Mutating a minibinder against an Abyssibacter rhodanese domain-containing protein

An arginine projects from a helix of the target, a rhodanese domain-containing protein from Abyssibacter, offering both a charged tip and a long hydrocarbon stem. Nearby lie a loop of alanines and glycine and another bearing a lysine and a proline. The starting design, a 77-residue minibinder, met this surface with two helices. All structures and outcomes here were computed, not measured.

Target sequence: MMATRRLRYWAALLAGLILCTACGSASDTPASVQQLGTQQAADAIARGVTTIDVRSEAEWAAGHVAGAQHVPVDAMSSTLPQLKLDPDAPVLLYCAAGGRASRAAETLRAAGFSRISVLKPGGFDTLRAAGVKTQQPGAGTPPN

Starting binder: SEEVKRRIEILEMIIMILSEISEMNERMIKENPKDKELVKILKKEIKILDEIEDKLGKILGKLIEEYKKLKEQENHN

That arginine, the target's Arg103, began in salt bridges with binder Glu26 and Asp50. The binder's first helix also lay against target Lys120 and Pro121, and its second against target Thr126 and Ala129. Mutations always refer to the binder, and residues numbered above 77 always belong to the target.

Round 1 combined p.Ser19Tyr in the first helix with p.Gly61Met in the second, and as a result much predicted affinity was lost. Ser19 had hydrogen-bonded to target Lys120, while Gly61 had grazed Asp125, Thr126 and Ala129. The variant could not be placed reliably on the target, perhaps because one or both larger side chains lacked room.

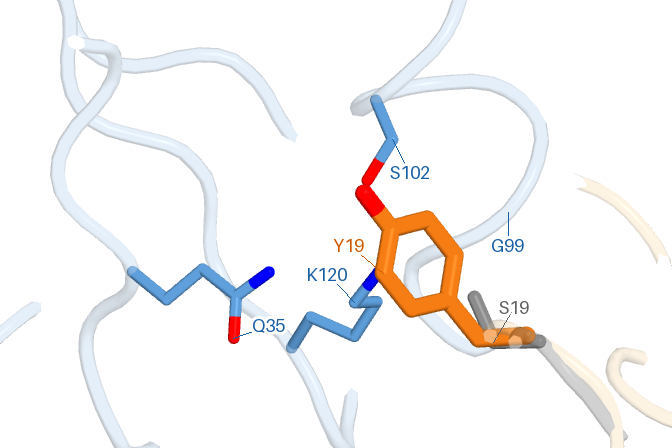
The p.Ser19Tyr variant is overlaid on the earlier pose, with the old side chain gray, the new one orange, and target Gln35, Gly99, Ser102 and Lys120 blue. Throughout, dashed lines are the polar contacts of just the one model drawn; the text follows the consensus of the predictions, so the two can differ.

In round 2, the predicted affinity of the p.Met16Tyr and p.Ser19Tyr variant sank far below the running best, still the starting design. Met16 had rested on target Lys120 and Pro121, but again no dependable pose emerged. Tyr19, common to both rounds, was the natural suspect, though it was not tested alone.

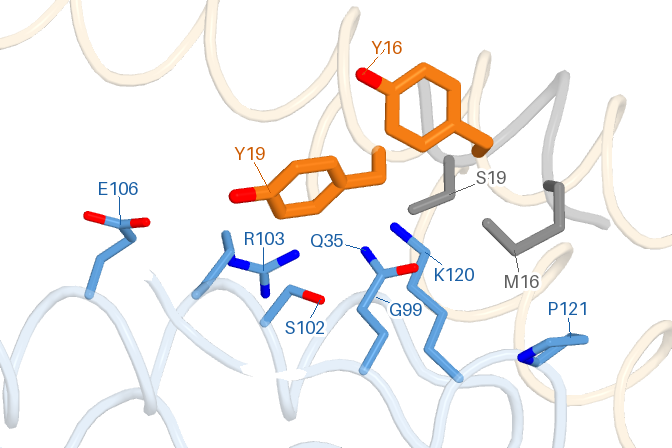
Mutations p.Met16Tyr and p.Ser19Tyr are shown near target Gly99, Lys120 and Pro121.

With p.Ile17Thr, p.Glu23Leu, p.Met24Glu and p.Glu26Met swapped into the first helix, round 3 ended up with a stronger predicted binder. Position 23 gave up its salt bridge with target Lys120, which binder Glu20 took over, and Leu23 settled against Ser102 and Arg103. Met26 replaced a salt bridge to Arg103 with packing against Arg103 and Glu106. Nonpolar side chains may suit the arginine's stem. Positions 17 and 24 made no lasting target contact before or after. All four mutations were carried forward.

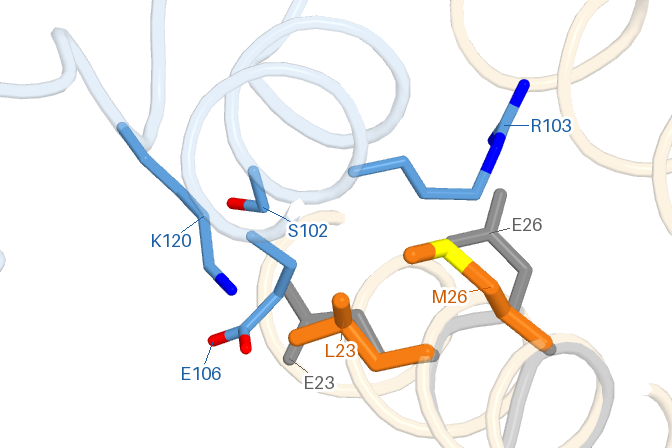
Mutations p.Glu23Leu and p.Glu26Met appear with target Ser102, Arg103, Glu106 and Lys120, the old binder overlaid on the new pose.

As a result of p.Glu20Asp and p.Ile64Tyr in round 4, predicted affinity was gained. The shorter Asp20 kept the bridge to target Lys120. On the second helix, Tyr64 retained Thr126 and exchanged Ala129 for the target's Thr38, plausibly through the ring's longer reach. Binder Ser19 also moved its hydrogen bond to the Gly99 backbone, and binder Arg27 paired with Glu106. Both mutations joined the running best.

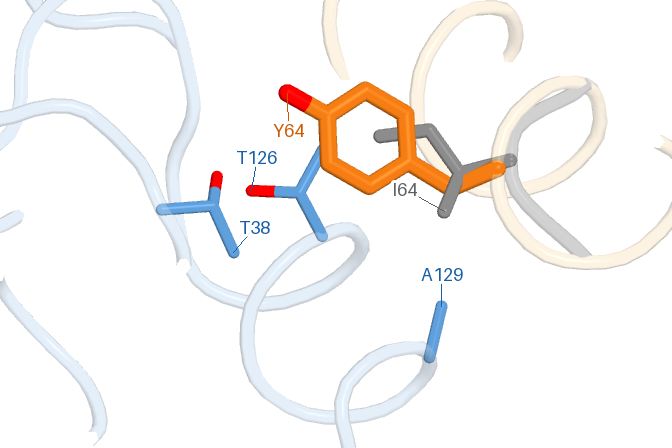
Mutation p.Ile64Tyr is shown with target Thr38, Thr126 and Ala129.

The round 5 variant carried p.Ile15Leu, p.Ser22Glu, p.Arg27His and p.Ile46Ala, and its computed affinity fell far below the running best. Glu22 turned a hydrogen bond with target Arg103 into a salt bridge. However, Leu15 lost Pro121, His27 lost the bridge to Glu106, and Ala46 no longer reached Arg103. One new charge pair apparently could not repay those losses.

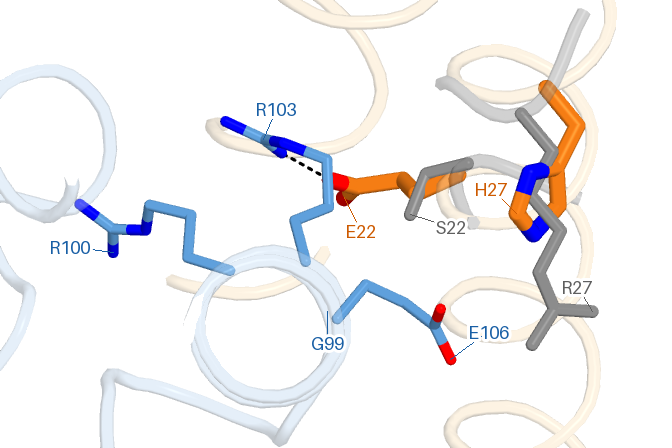
Mutations p.Ser22Glu and p.Arg27His appear beside target Gly99, Arg100, Arg103 and Glu106.

Swapping in p.Leu60Val and p.Tyr64Trp in round 6 left a much weaker predicted binder. Both original residues had pressed against target Thr126. The shorter Val60 hardly reached it, and Trp64 kept only the target's Thr38, suggesting that covering Thr126 mattered.

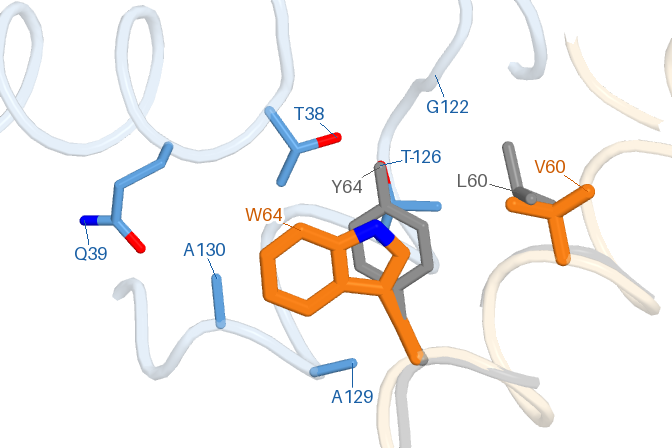
Mutations p.Leu60Val and p.Tyr64Trp are shown near target Thr38, Thr126 and Ala129.

Round 7 introduced p.Met26Asn, p.Arg27Lys, p.Asp50Gly and p.Leu60Met, at a large cost in predicted affinity. Gly50 gave up the salt bridge to target Arg103 and the packing against Arg100, Asn26 only brushed Arg103, and Lys27 lost Glu106. Met60 added Pro121, but the pose shifted. Stripping partners from Arg103 may have hurt, and glycine also tends to destabilize helices.

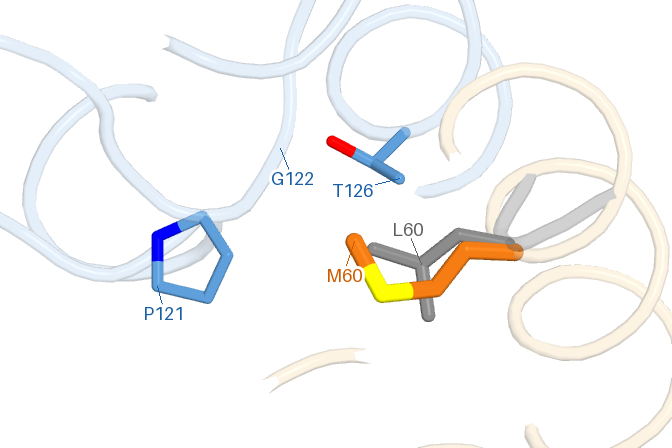
Mutation p.Leu60Met appears with target Pro121, Gly122 and Thr126.

In round 8, the modelled affinity of the p.Met16Asn, p.Met26Tyr, p.Arg27Lys and p.Gly61Asn variant dropped far below the running best. Asn16 kept methionine's partners, Tyr26 added a hydrogen bond to target Thr107, and Lys27 again failed to bridge to Glu106. Asn61 lay against Asp125 and Thr126 while binder Leu60 lost Thr126, so a side chain at 61 may have propped the helix away.

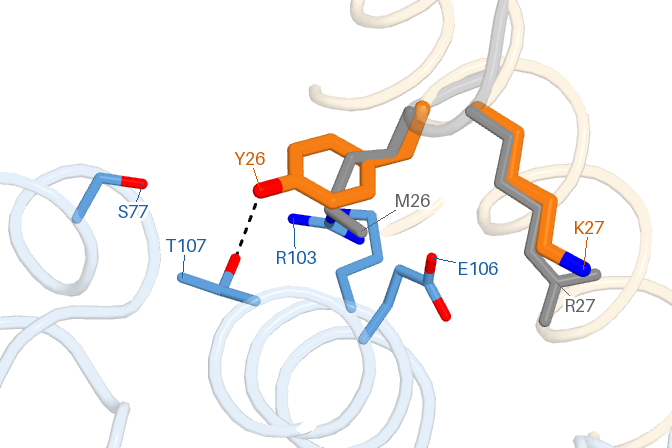
Mutations p.Met26Tyr and p.Arg27Lys appear near target Arg103, Glu106 and Thr107, the old binder overlaid on the new pose.

With p.Met16Tyr, p.Ser19Ala, p.Leu23Met and p.Ile46Asn in round 9, the binder was predicted to end up weaker. Tyr16 added the target's Gln35, and Met23 kept leucine's contacts. Ala19, having no hydroxyl, lost the hydrogen bond to Gly99, Asn46 scarcely met Arg103, and binder Arg27 let go of Glu106. Any of these losses could have contributed.

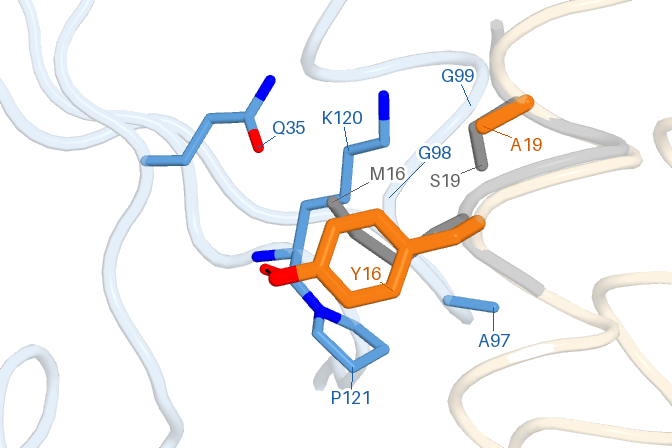
Mutations p.Met16Tyr and p.Ser19Ala are shown with target Gln35, Gly99, Lys120 and Pro121.

Round 10 brought p.Ser19Ile and p.Asp54Thr, and predicted affinity rose as a result. Ile19 traded serine's hydrogen bond for packing against target Gly98 and Gly99 while keeping Lys120. Glycines leave backbone exposed for a nonpolar side chain to cover. Thr54 kept Ala96, hydrogen-bonded to Arg100 and removed a negative charge near the target's Glu59, probably easing repulsion. Both mutations were kept, even though binder Asp20 and Arg27 lost their salt bridges.

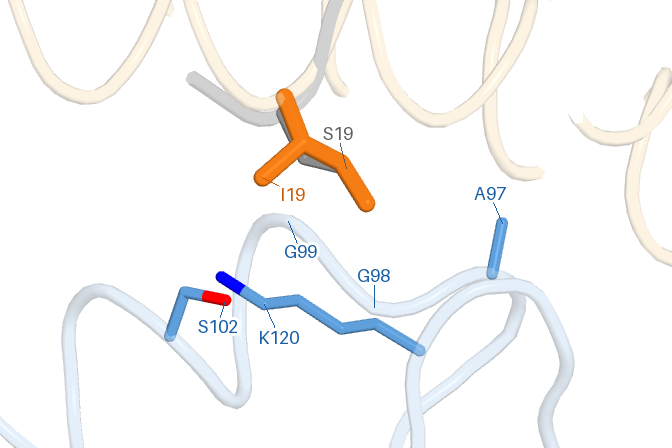
Mutation p.Ser19Ile appears beside target Gly98, Gly99 and Lys120.

The round 11 variant, with p.Glu12Tyr, p.Thr54Trp, p.Leu60Ser and p.Lys68Ile, sank below the running best in predicted affinity. Trp54 met the target's Glu59 but abandoned Ala96 and Arg100, and the small, polar Ser60 nearly lost Thr126. These seemed the likelier causes, since position 12 still rested on Pro121 and position 68 stayed peripheral.

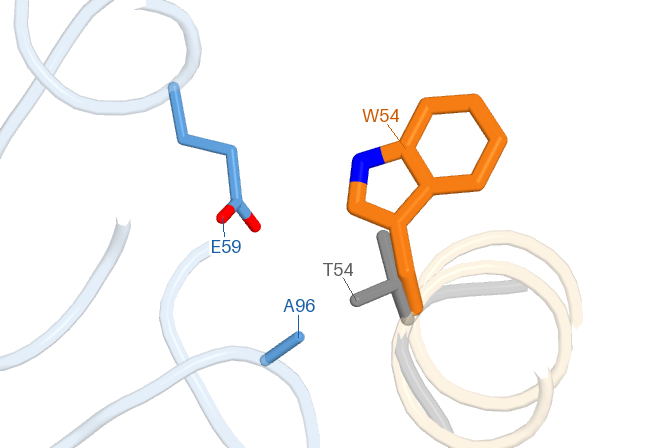
Mutation p.Thr54Trp is shown with target Glu59 and Ala96, the old binder overlaid on the new pose.

Swapping in p.Glu12Lys, p.Ile19Glu, p.Glu24Asn and p.Tyr64Thr in round 12 gave a far weaker predicted binder. Contacts at 12 and 24 were unchanged. Glu19 added hydrogen bonds to the target's Gly98 and Gly99 backbone and a salt bridge to Lys120, yet taking a carboxylate out of water can cost more than such bonds return. Thr64 may also have hurt, touching Ala129 in place of target Thr38 and Thr126.

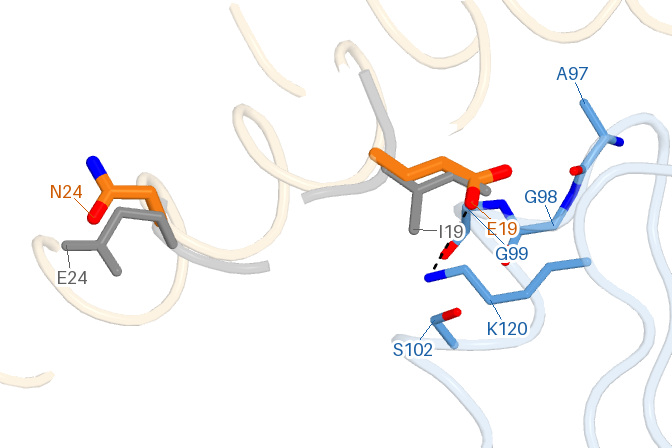
Mutations p.Ile19Glu and p.Glu24Asn are shown, with target Gly98, Gly99 and Lys120 drawn.

As a result of p.Ile15Tyr and p.Lys58Asn in round 13, a great deal of predicted affinity was lost. Tyr15 kept target Ala97 but not Pro121, just as leucine had. Position 58, formerly only grazing Asp125, gained a backbone hydrogen bond with it, while binder Thr54 and Leu60 lost their packing. Isoleucine's shape may be what let position 15 span both loops.

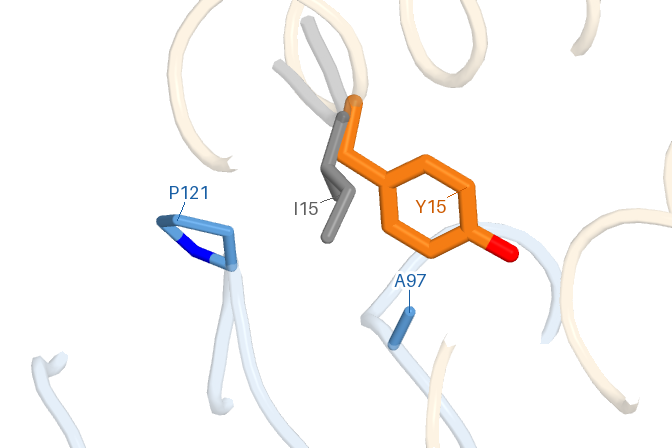
Mutation p.Ile15Tyr appears with target Ala97 and Pro121.

In round 14, the computed affinity of the p.Gly57Met and p.Gly61Ala variant fell below the running best. Both glycines had only skimmed the target, as Ala61 still did. Met57 reached Ala97 and Gly122, but binder Ile15 lost Ala97 and Pro121, and Thr54 lost its bond to Arg100. Filling an apparent gap seemed to displace existing contacts.

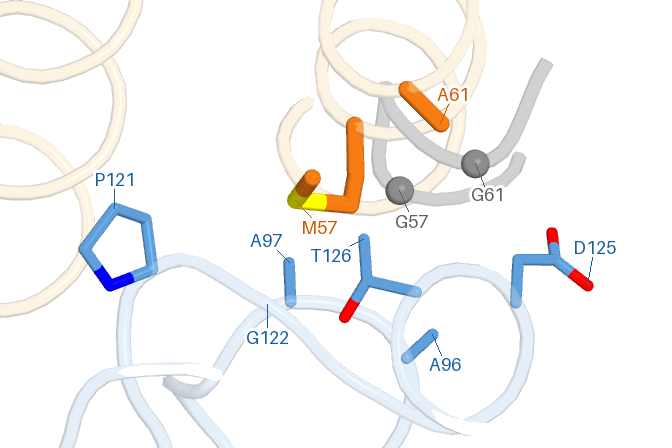
Mutations p.Gly57Met and p.Gly61Ala are shown near target Ala97, Gly122 and Thr126.

With p.Met26Asp, p.Gly57Ile, p.Leu60Asn and p.Gly61His in round 15, the binder ended up much weaker by prediction. Asp26 still touched target Arg103, without a salt bridge. Ile57 lodged against Ala97, Pro121 and Gly122, Asn60 lost Thr126, and His61 merely brushed Ala129. The pose shifted and binder Ile15, Thr54 and Tyr64 each lost a contact, again suggesting crowding.

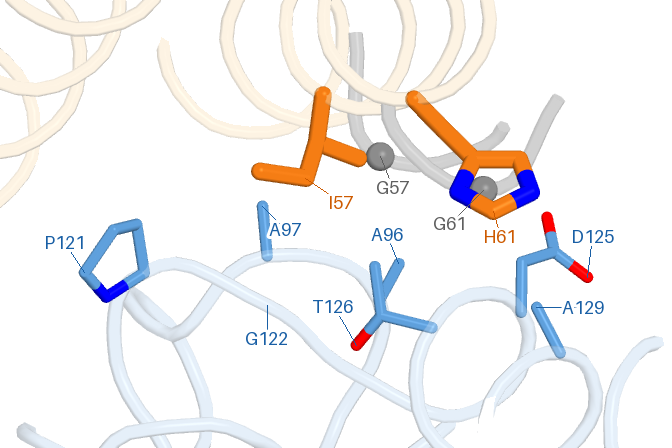
Mutations p.Gly57Ile and p.Gly61His appear near target Ala97, Pro121, Gly122 and Ala129.

Round 16 paired p.Ile19Thr with p.Leu60Phe, and predicted affinity was lost. Thr19 kept isoleucine's partners and hydrogen-bonded to target Lys120, while Phe60 added Pro121 and Gly122 to Thr126. Binder Ile46, Thr54 and Glu65 lost packing, but the contacts did not clearly explain the result.

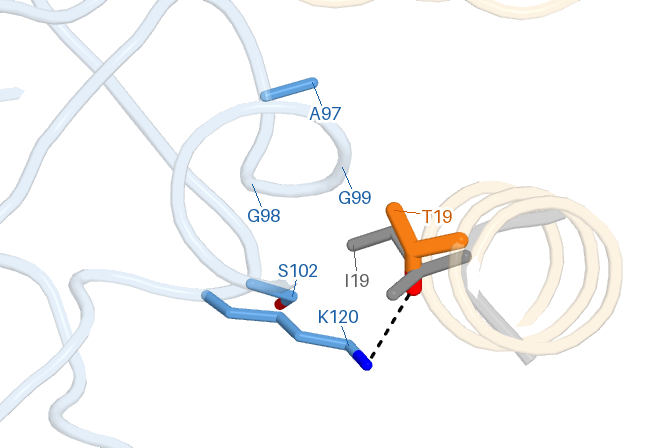
Mutation p.Ile19Thr is shown beside target Gly98, Gly99 and Lys120.

In round 17, the predicted affinity of the p.Ile19Phe and p.Asp50Glu variant sank far below the running best. Phe19 lost target Gly98, and nearby binder Leu23 lost Ser102. Glu50 kept aspartate's contacts with Arg100 and Arg103. A ring may have been too bulky at 19, in keeping with the tyrosine rounds, although the longer acid could have shared the blame.

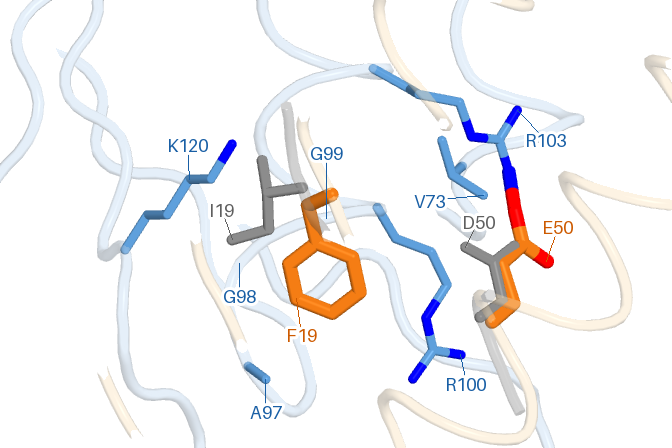
Mutations p.Ile19Phe and p.Asp50Glu appear with target Gly98, Gly99, Arg100, Arg103 and Lys120.

The overall best was the round 10 design, predicted to bind far better than the start. It carried p.Ile17Thr, p.Ser19Ile, p.Glu20Asp, p.Glu23Leu, p.Met24Glu, p.Glu26Met, p.Asp54Thr and p.Ile64Tyr.

Final binder: SEEVKRRIEILEMIIMTLIDISLENMRMIKENPKDKELVKILKKEIKILDEIETKLGKILGKLYEEYKKLKEQENHN

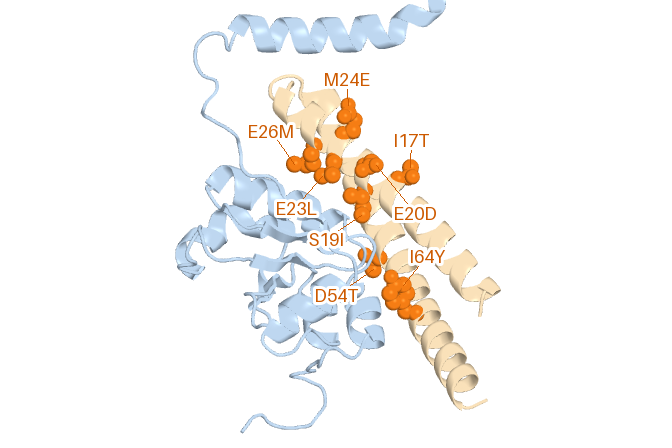
The final complex shows the target in pale blue, the binder in pale orange, and side chains that differ from the start as orange spheres.

On the binder's first helix, the predictions favored medium-sized nonpolar side chains: Ile15 across target Ala97 and Pro121, Met16 on Lys120 and Pro121, Ile19 over Gly98 and Gly99, Leu23 on Ser102, and Met26 on Arg103. That arginine was further held by a hydrogen bond from binder Ser22 and, from the second helix, by packing with Ile46 and a salt bridge with Asp50. Farther along, they favored a small, neutral hydrogen-bonding residue at 54 near target Glu59 and Arg100, leucine at 60 on Thr126, and tyrosine at 64 spanning target Thr38 and Thr126.

They disfavored rings or a negative charge at binder position 19, replacements for Ile15, Leu60 or Tyr64, fewer partners around target Arg103, and anything larger than glycine at 57 or 61. Because every round combined mutations, each of these preferences is an inference. Together they favored close, compact packing over extra contacts that displaced existing ones.